# Changing a minibinder against a bacterial cupin

The starting design is a helical, 72-residue minibinder that sits against strands and loops of its target, a bacterial cupin type-2 domain-containing protein.

Starting design: GEEEEIERILEEIRRILNSPNFYRLLRRLAEEAGGDLRRFAKAALKRAMAMEFEFPRKARRLKEVLREILSQ

Target: MIGVVMETIELNALKKYSKEHPVKQLLHDSEHLRMALLCLEAGQEIVSHVAPSTVMMQVLEGEGEFTVGQEKKRGSEGSIFHCEPNVPHGIRALTRLSVLAVVAPRPE

This is the structural model for those sequences.
Amino acid sequence: MIGVVMETIELNALKKYSKEHPVKQLLHDSEHLRMALLCLEAGQEIVSHVAPSTVMMQVLEGEGEFTVGQEKKRGSEGSIFHCEPNVPHGIRALTRLSVLAVVAPRPE
Amino acid sequence: GEEEEIERILEEIRRILNSPNFYRLLRRLAEEAGGDLRRFAKAALKRAMAMEFEFPRKARRLKEVLREILSQ
């Protein structure tokens, strides 16, 4: 068995928060895509930035304000934000917030 | 003064990362900081942390430079 496939990821068991900064946990990392679990306490943010790849962000728990381009929109459990390459994107936690993030393809 | 130190840092970052877009972002942060070294370094560090998911290697190198500066 080559450890090339993680068949199941249990995100609720992986949630970890810090009062100092957002916590980012790498879930998967390949040339085709990278996945991470982002956990933010209320008031924490990942400031707007760009990447040359598609970014998807899905709220797993909590509420946040999501920036995509010039628009800001509130997201809650089940919300999915899709960001085209080179479009600014960011997150501000309104409550304790957990987000599944995917970037495809991997920029570096 | 602190403005000269910021210019030295920006030049070092330009050489290390070789990213014109990133350099332009950091220069804008320096202008917004008004020559305040600590404010610039904190703002730049925040941006490095924000892009860490997509650019872990660039973010690591940038954080190393900025944290060394803040430790002085």
């Amino acid at each position: 068995m080559i450890g090339v496939v993680m068949e199941t990821i249990e995100l609720n068991a992986l949630k970890k928060y810090s009062k100092e900064h957002p916590v980012k946990q790498l879930l998967h990392d390949s040339e085709h895509l990278r996945m991470a679990l982002l956990c933010l306490e209320a008031g924490q943010e990942i400031v707007s930035h760009v990447a040359p790849s598609t970014v998807m962000m899905q709220v797993l728990e909590g509420e946040g304000e999501f920036t995509v381009g010039q628009e800001k929109k509130r997201g809650s459990e089940g919300s999915i934000f899709h960001c085209e390459p080179n479009v600014p994107h960011g997150i501000r936690a309104l409550t304790r917030l957990s987000v599944l993030a995917v970037v495809a393809p991997r920029p570096e | 003064g602190e403005e000269e130190e910021i210019e030295r840092i920006l030049e070092e970052i330009r050489r290390i990362l070789n990213s014109p877009n990133f350099y332009r972002l950091l220069r804008r942060l320096a202008e917004e900081a008004g020559g305040d070294l600590r404010r610039f370094a904190k703002a730049a560090l925040k941006r490095a942390m924000a892009m860490e998911f997509e650019f872990p290697r660039k973010a690591r190198r940038l954080k190393e430079v900025l944290r060394e500066i803040l430790s002085q």

On the binder's third helix, Ala50 meets target Ile46, Val47 and His49, Phe53 lies against the target's strands, and Glu54 hydrogen-bonds to target His49 and His89. Binder residues Phe55 through Lys58 gather around target Glu108.

All structures and binding outcomes here are computed, not measured. Residues are the binder's unless marked as the target's.

## Round 1

Does A50P/F55N damage binding?

Prediction: It does, severely.

No reliable complex is found. Ala50 had a backbone hydrogen bond with target His49, and Phe55 rested on target loops. Proline may distort the helix, but the two changes cannot be separated. The starting design remains the current lead.

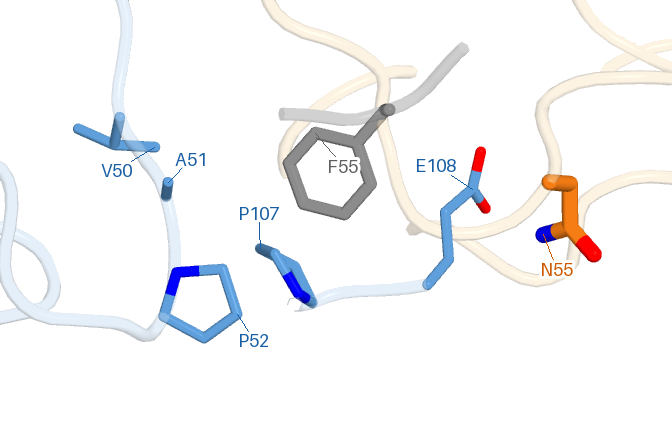
F55N overlaid on the earlier pose near target Pro52 and Pro107, with the old side chain gray, the new orange and target residues blue. Throughout, dashed lines are the polar contacts of just the one model drawn; some don't hold up in repeat predictions, and the text doesn't count them.

## Round 2

What is the binding outcome of F53W?

Prediction: An improvement, which is carried forward.

Trp53 keeps target Arg34, Ala36 and Ala101 through Val103, trades target Met35 for Leu38, and loses a backbone hydrogen bond to target Arg34. Phe22 gains target Val50, while Lys46 loses its salt bridge to target Glu45. In this design, the larger ring may cover the mostly nonpolar surface better.

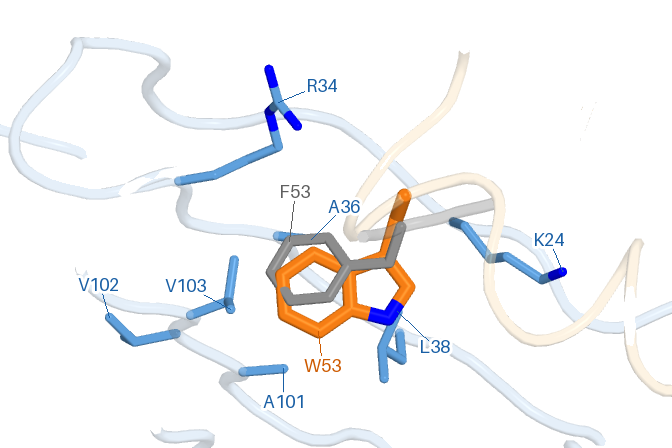
F53W among target Arg34, Ala36, Leu38 and Val103.

## Round 3

How should N21M/M51Q/E54H rank against the current lead in binding?

Prediction: Far below it.

The binder cannot be placed with confidence. Asn21 had hydrogen-bonded to target Asn86, Met51 touched target His49, and Glu54 bonded to target His49 and His89. Histidine probably cannot reproduce that carboxylate's bonds, though any of the changes could contribute.

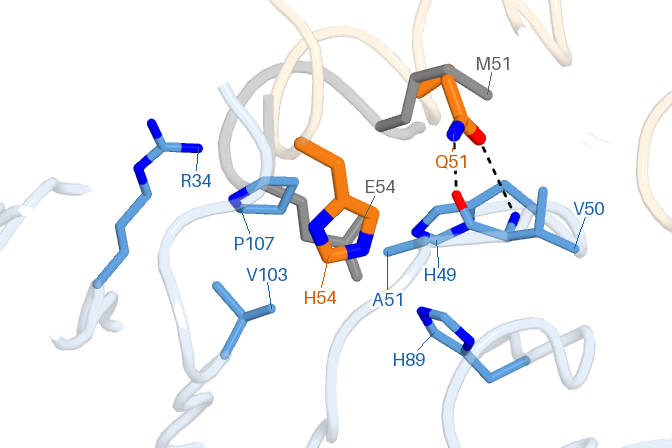
E54H and M51Q near target His49 and His89.

## Round 4

Would you expect R28E/F55Y to destabilise the complex?

Prediction: No, it is likely stabilised, and both changes are kept.

Tyr55 retains target Pro52, Pro107 and Glu108 but releases target Ala51, while Trp53 picks up target Met35. Position 28 has no lasting contact with either charge. These contacts do not clearly explain the gain.

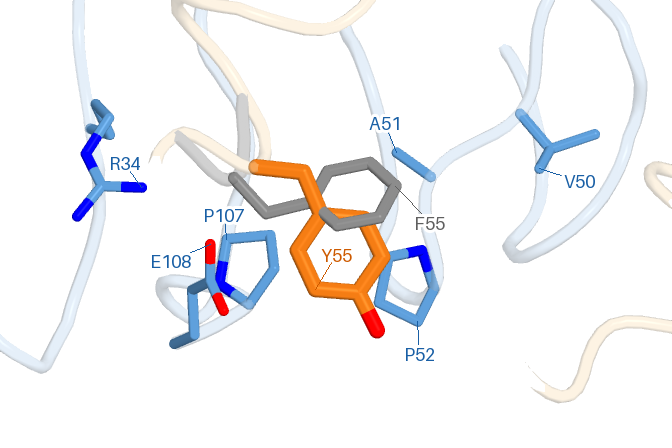
F55Y beside target Pro52, Pro107 and Glu108.

## Round 5

Does R47M/A50N/W53F harm binding?

Prediction: It does; binding suffers.

Met47 lacks arginine's hydrogen bond to the backbone of target Ser48, and Asn50 loses the backbone bond to target His49. Phe53 regains its bond to target Arg34, but Glu54 loses its own, and Glu52's salt bridge to target Lys24 breaks. The thinner polar network may explain the drop.

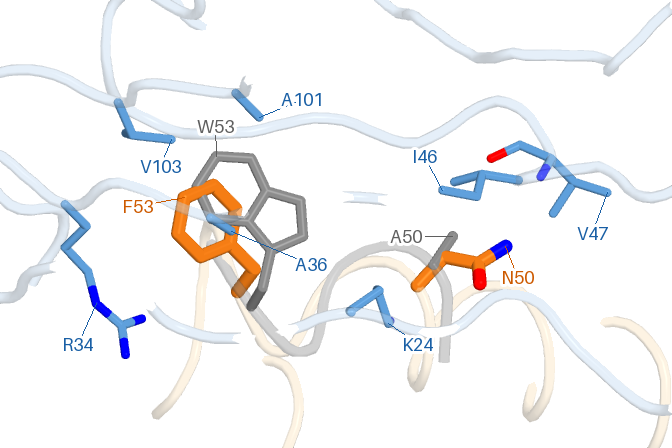
W53F and A50N near target Arg34, Ala36 and Ile46.

## Round 6

What does S19A do to binding?

Prediction: It reduces it.

Ser19 only grazed target Val50 and Asn86, and alanine makes no consistent contact. Other contacts shift, with Leu25 leaving target Pro88 and Met51 leaving target His49. The serine hydroxyl may help shape the loop before the second helix.

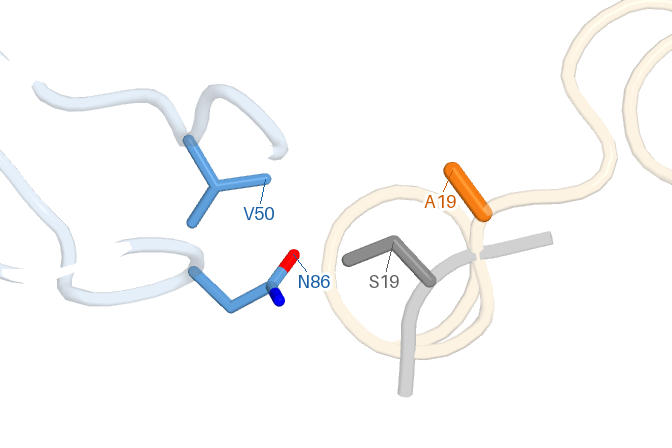
S19A near target Val50 and Asn86.

## Round 7

Where should L17V/K46D/Y55N rank against the current lead?

Prediction: Above it, so this variant takes over.

Asn55 keeps only target Pro107 among tyrosine's partners, while Glu54 gains target Val103. Val17 and Asp46 merely brush target Val50 and Val47, respectively. The source of the gain is unclear, but position 55 evidently can do without a ring.

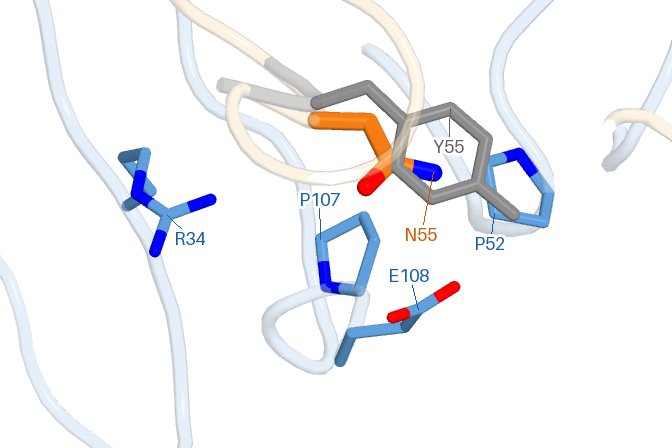
Y55N beside target Pro52, Pro107 and Glu108.

## Round 8

Would you expect V17R/N55D/P56A to destabilise the complex?

Prediction: Yes, it is likely much less stable.

No convincing arrangement emerges. Val17 had skimmed target Val50, Asn55 touched target Pro107, and Pro56 leaned on target Arg34. Aspartate might repel nearby target Glu108, and losing proline might loosen the start of the fourth helix.

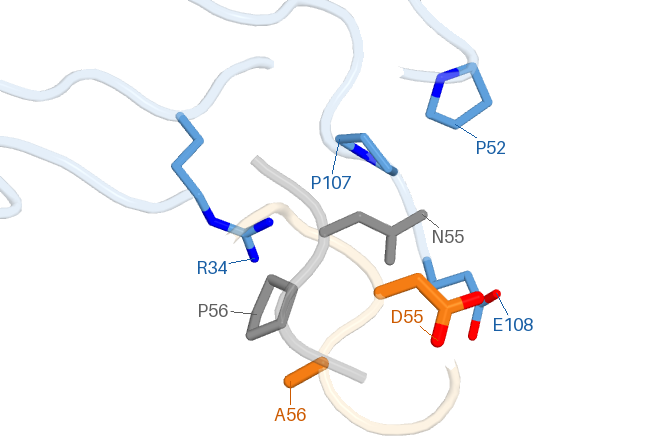
N55D and P56A overlaid on the earlier pose near target Arg34, Pro107 and Glu108.

## Round 9

Does L25N/E54M/N55L damage binding?

Prediction: It does, greatly.

The binder's placement becomes uncertain. Methionine cannot replace Glu54's hydrogen bonds to the target histidines, and asparagine is a polar substitute for Leu25 against target His49 and Pro88. Either could matter, as could leucine beside target Pro107.

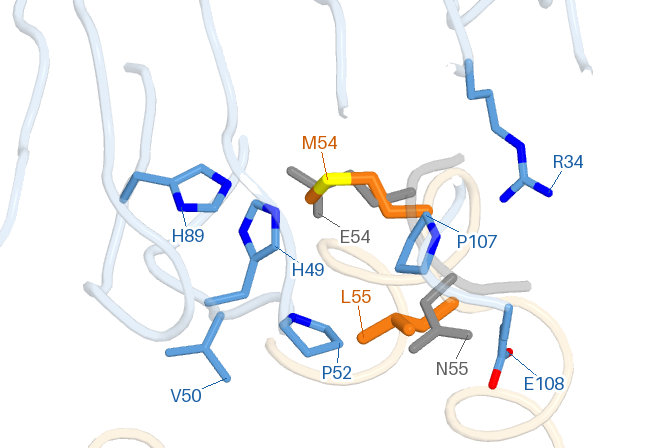
E54M and N55L near target His49, His89 and Pro107.

## Round 10

What is the binding outcome of S19Y/A50E/P56D?

Prediction: A large reduction.

There is no dependable complex to inspect. Ala50 sat close against target Val47 and His49, where glutamate may not fit. Losing Ser19, or Pro56's contact with target Arg34, could add to the cost.

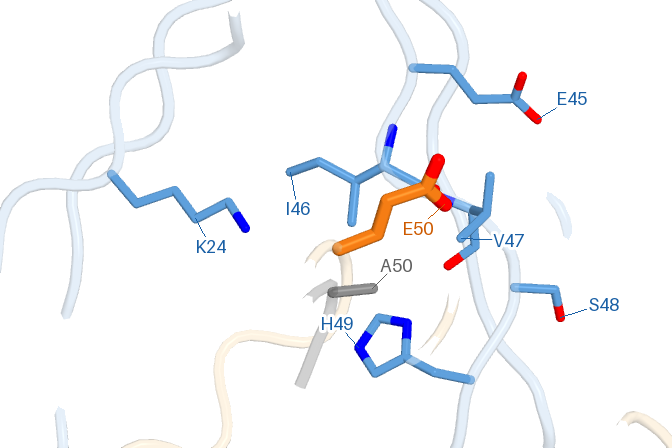
A50E overlaid on the earlier pose near target Ile46, Val47 and His49.

## Round 11

How should L25A/K58R rank against the current lead?

Prediction: Far below it.

Ala25 loses leucine's contacts with target His49 and Pro88. Arg58 keeps lysine's charge and, like it, only brushes the target. Lost hydrophobic packing at position 25 seems the likelier cause, although it is not tested alone.

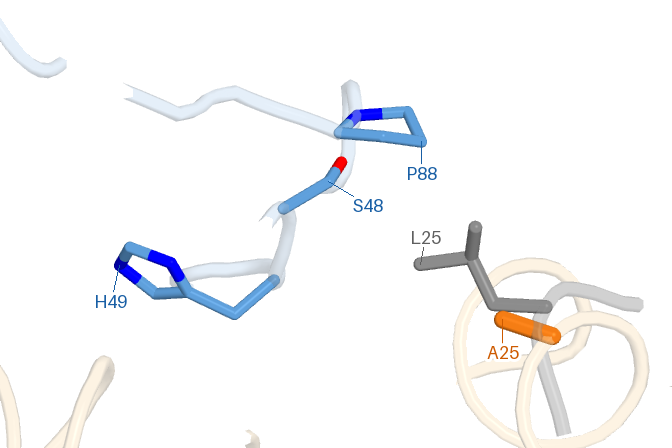
L25A opposite target Ser48, His49 and Pro88.

## Round 12

Would you expect R47F/W53F to destabilise the complex?

Prediction: Yes, probably by a wide margin.

Phe47 touches target Val47 as arginine did. Phe53 exchanges target Lys24 and Leu38 for target Leu26 and Met35. Ala50 loses target Val47 and Glu54 loses its backbone bond to target Arg34, suggesting that the third helix sits less well.

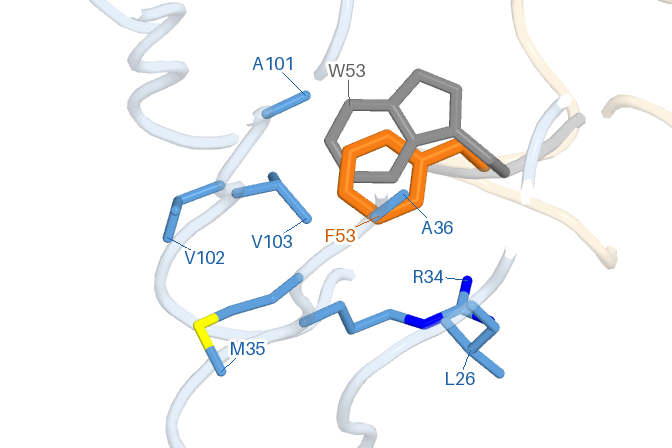
W53F among target Leu26, Arg34, Met35 and Val103.

## Round 13

Does V17I/N55T/R67E harm binding?

Prediction: It doesn't; binding improves, and all three changes are kept.

Thr55 reaches target Pro52 and Glu108 as well as Pro107. Pro56 again meets target Glu108, and Arg57 and Lys58 recover backbone hydrogen bonds to it. Ile17 stays marginal and Glu67 has no lasting contact. Branched threonine may position the loop better, though its effect is not isolated.

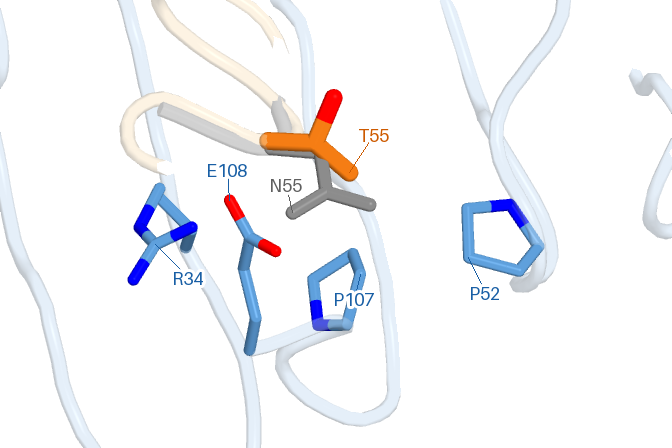
N55T beside target Pro52, Pro107 and Glu108.

## Round 14

What is the binding outcome of L25A/D46E/W53F?

Prediction: A steep reduction.

Glu46 meets target Val47 more fully than aspartate did, and Phe53 keeps tryptophan's partners. Ala25 again falls short of target His49 and Pro88, strengthening the suspicion that leucine's bulk matters.

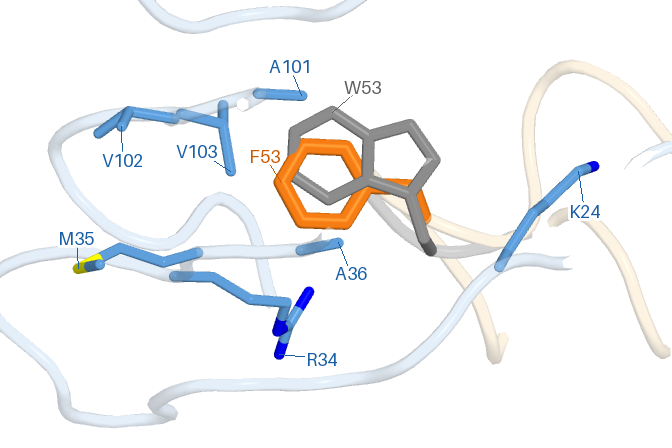
W53F near target Arg34, Met35, Ala36 and Val103.

## Round 15

Where should R47I/E54D rank against the current lead?

Prediction: Far beneath it.

Modelling yields no trustworthy complex. Aspartate keeps Glu54's charge but is a carbon shorter, perhaps too short to bridge target His49 and His89. Isoleucine also cannot supply Arg47's side-chain hydrogen bond to target Ser48.

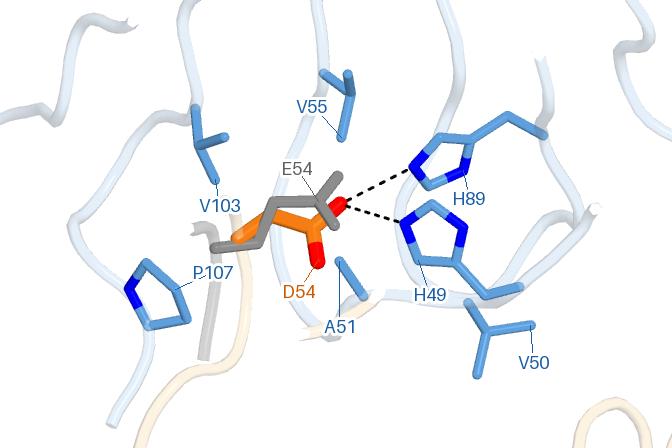
E54D near target His49, His89 and Val103.

## Round 16

Would you expect L10I/R47M/A50I to destabilise the complex?

Prediction: Yes, it is likely strongly destabilised.

The binder finds no clear seat. Isoleucine may crowd Ala50's place against target Val47 and His49, while methionine removes the group that bonded to target Ser48. Leu10 had no regular contact with the target.

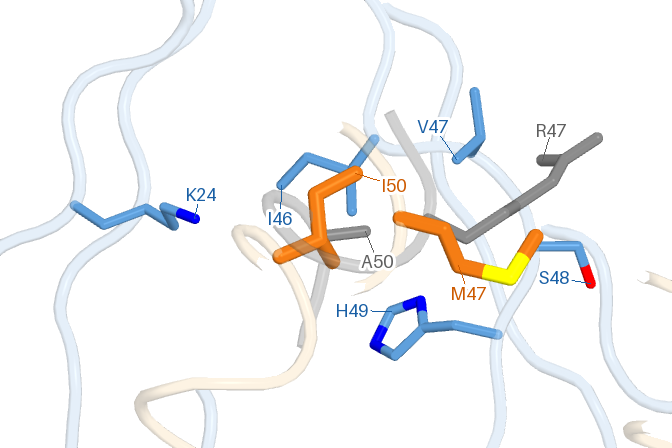
A50I and R47M beside target Val47, Ser48 and His49.

## Round 17

Does W53F alone damage binding?

Prediction: It doesn't; binding is about the same, and the current lead stays.

Phe53 keeps tryptophan's partners and adds target Met35 and a backbone bond to target Arg34. Trp53 no longer reaches target Leu38 in this lead, so its earlier advantage may depend on context. The losses in rounds 5, 12 and 14 therefore probably owe more to the accompanying changes.

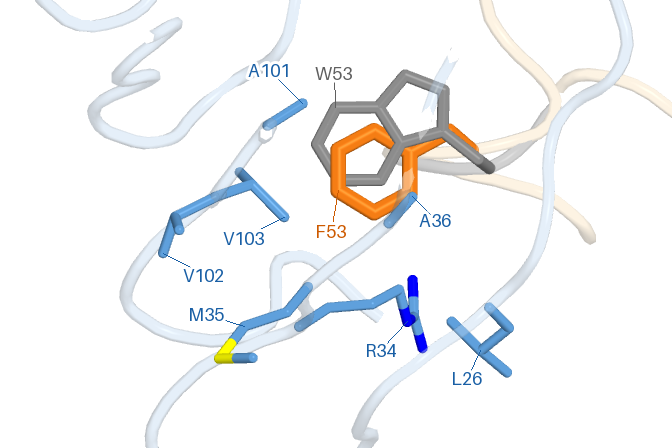
W53F against target Arg34, Met35, Ala36 and Val103.

## What does this target want from a binder?

The best design comes from round 13. It differs from the start by L17I/R28E/K46D/F53W/F55T/R67E and is predicted to bind far better, with a confidently modelled interface.

Final design: GEEEEIERILEEIRRIINSPNFYRLLRELAEEAGGDLRRFAKAALDRAMAMEWETPRKARRLKEVLEEILSQ

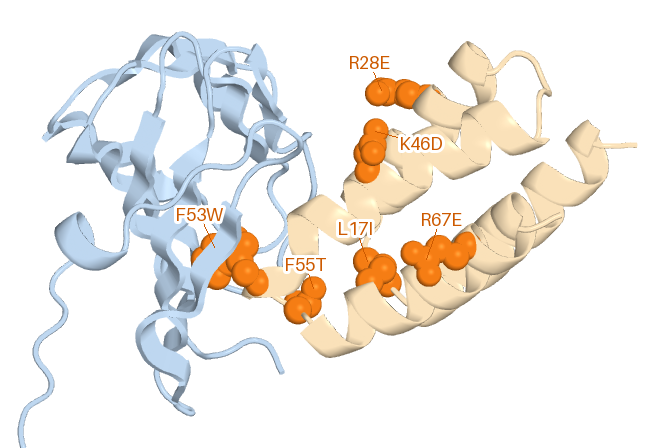
The final complex, with the target pale blue, the binder pale orange and side chains that differ from the start as orange spheres.

The predictions favor an interface centred on the third helix: tryptophan or phenylalanine at 53 against the target's strands, glutamate at 54 reaching target His49 and His89, a small alanine at 50, and arginine at 47 bonding to the backbone of target Ser48. Leucine at 25 adds packing against target His49 and Pro88, and serine is preferred to alanine at 19. Position 55 accepts several side chains, with threonine accompanying close contact between residues 56 to 58 and target Glu108.

They argue against enlarging Ala50, shrinking Leu25, or replacing Arg47, Glu54 or Pro56. Those changes appear only in combinations, so each warning is an inference from repeated predicted losses.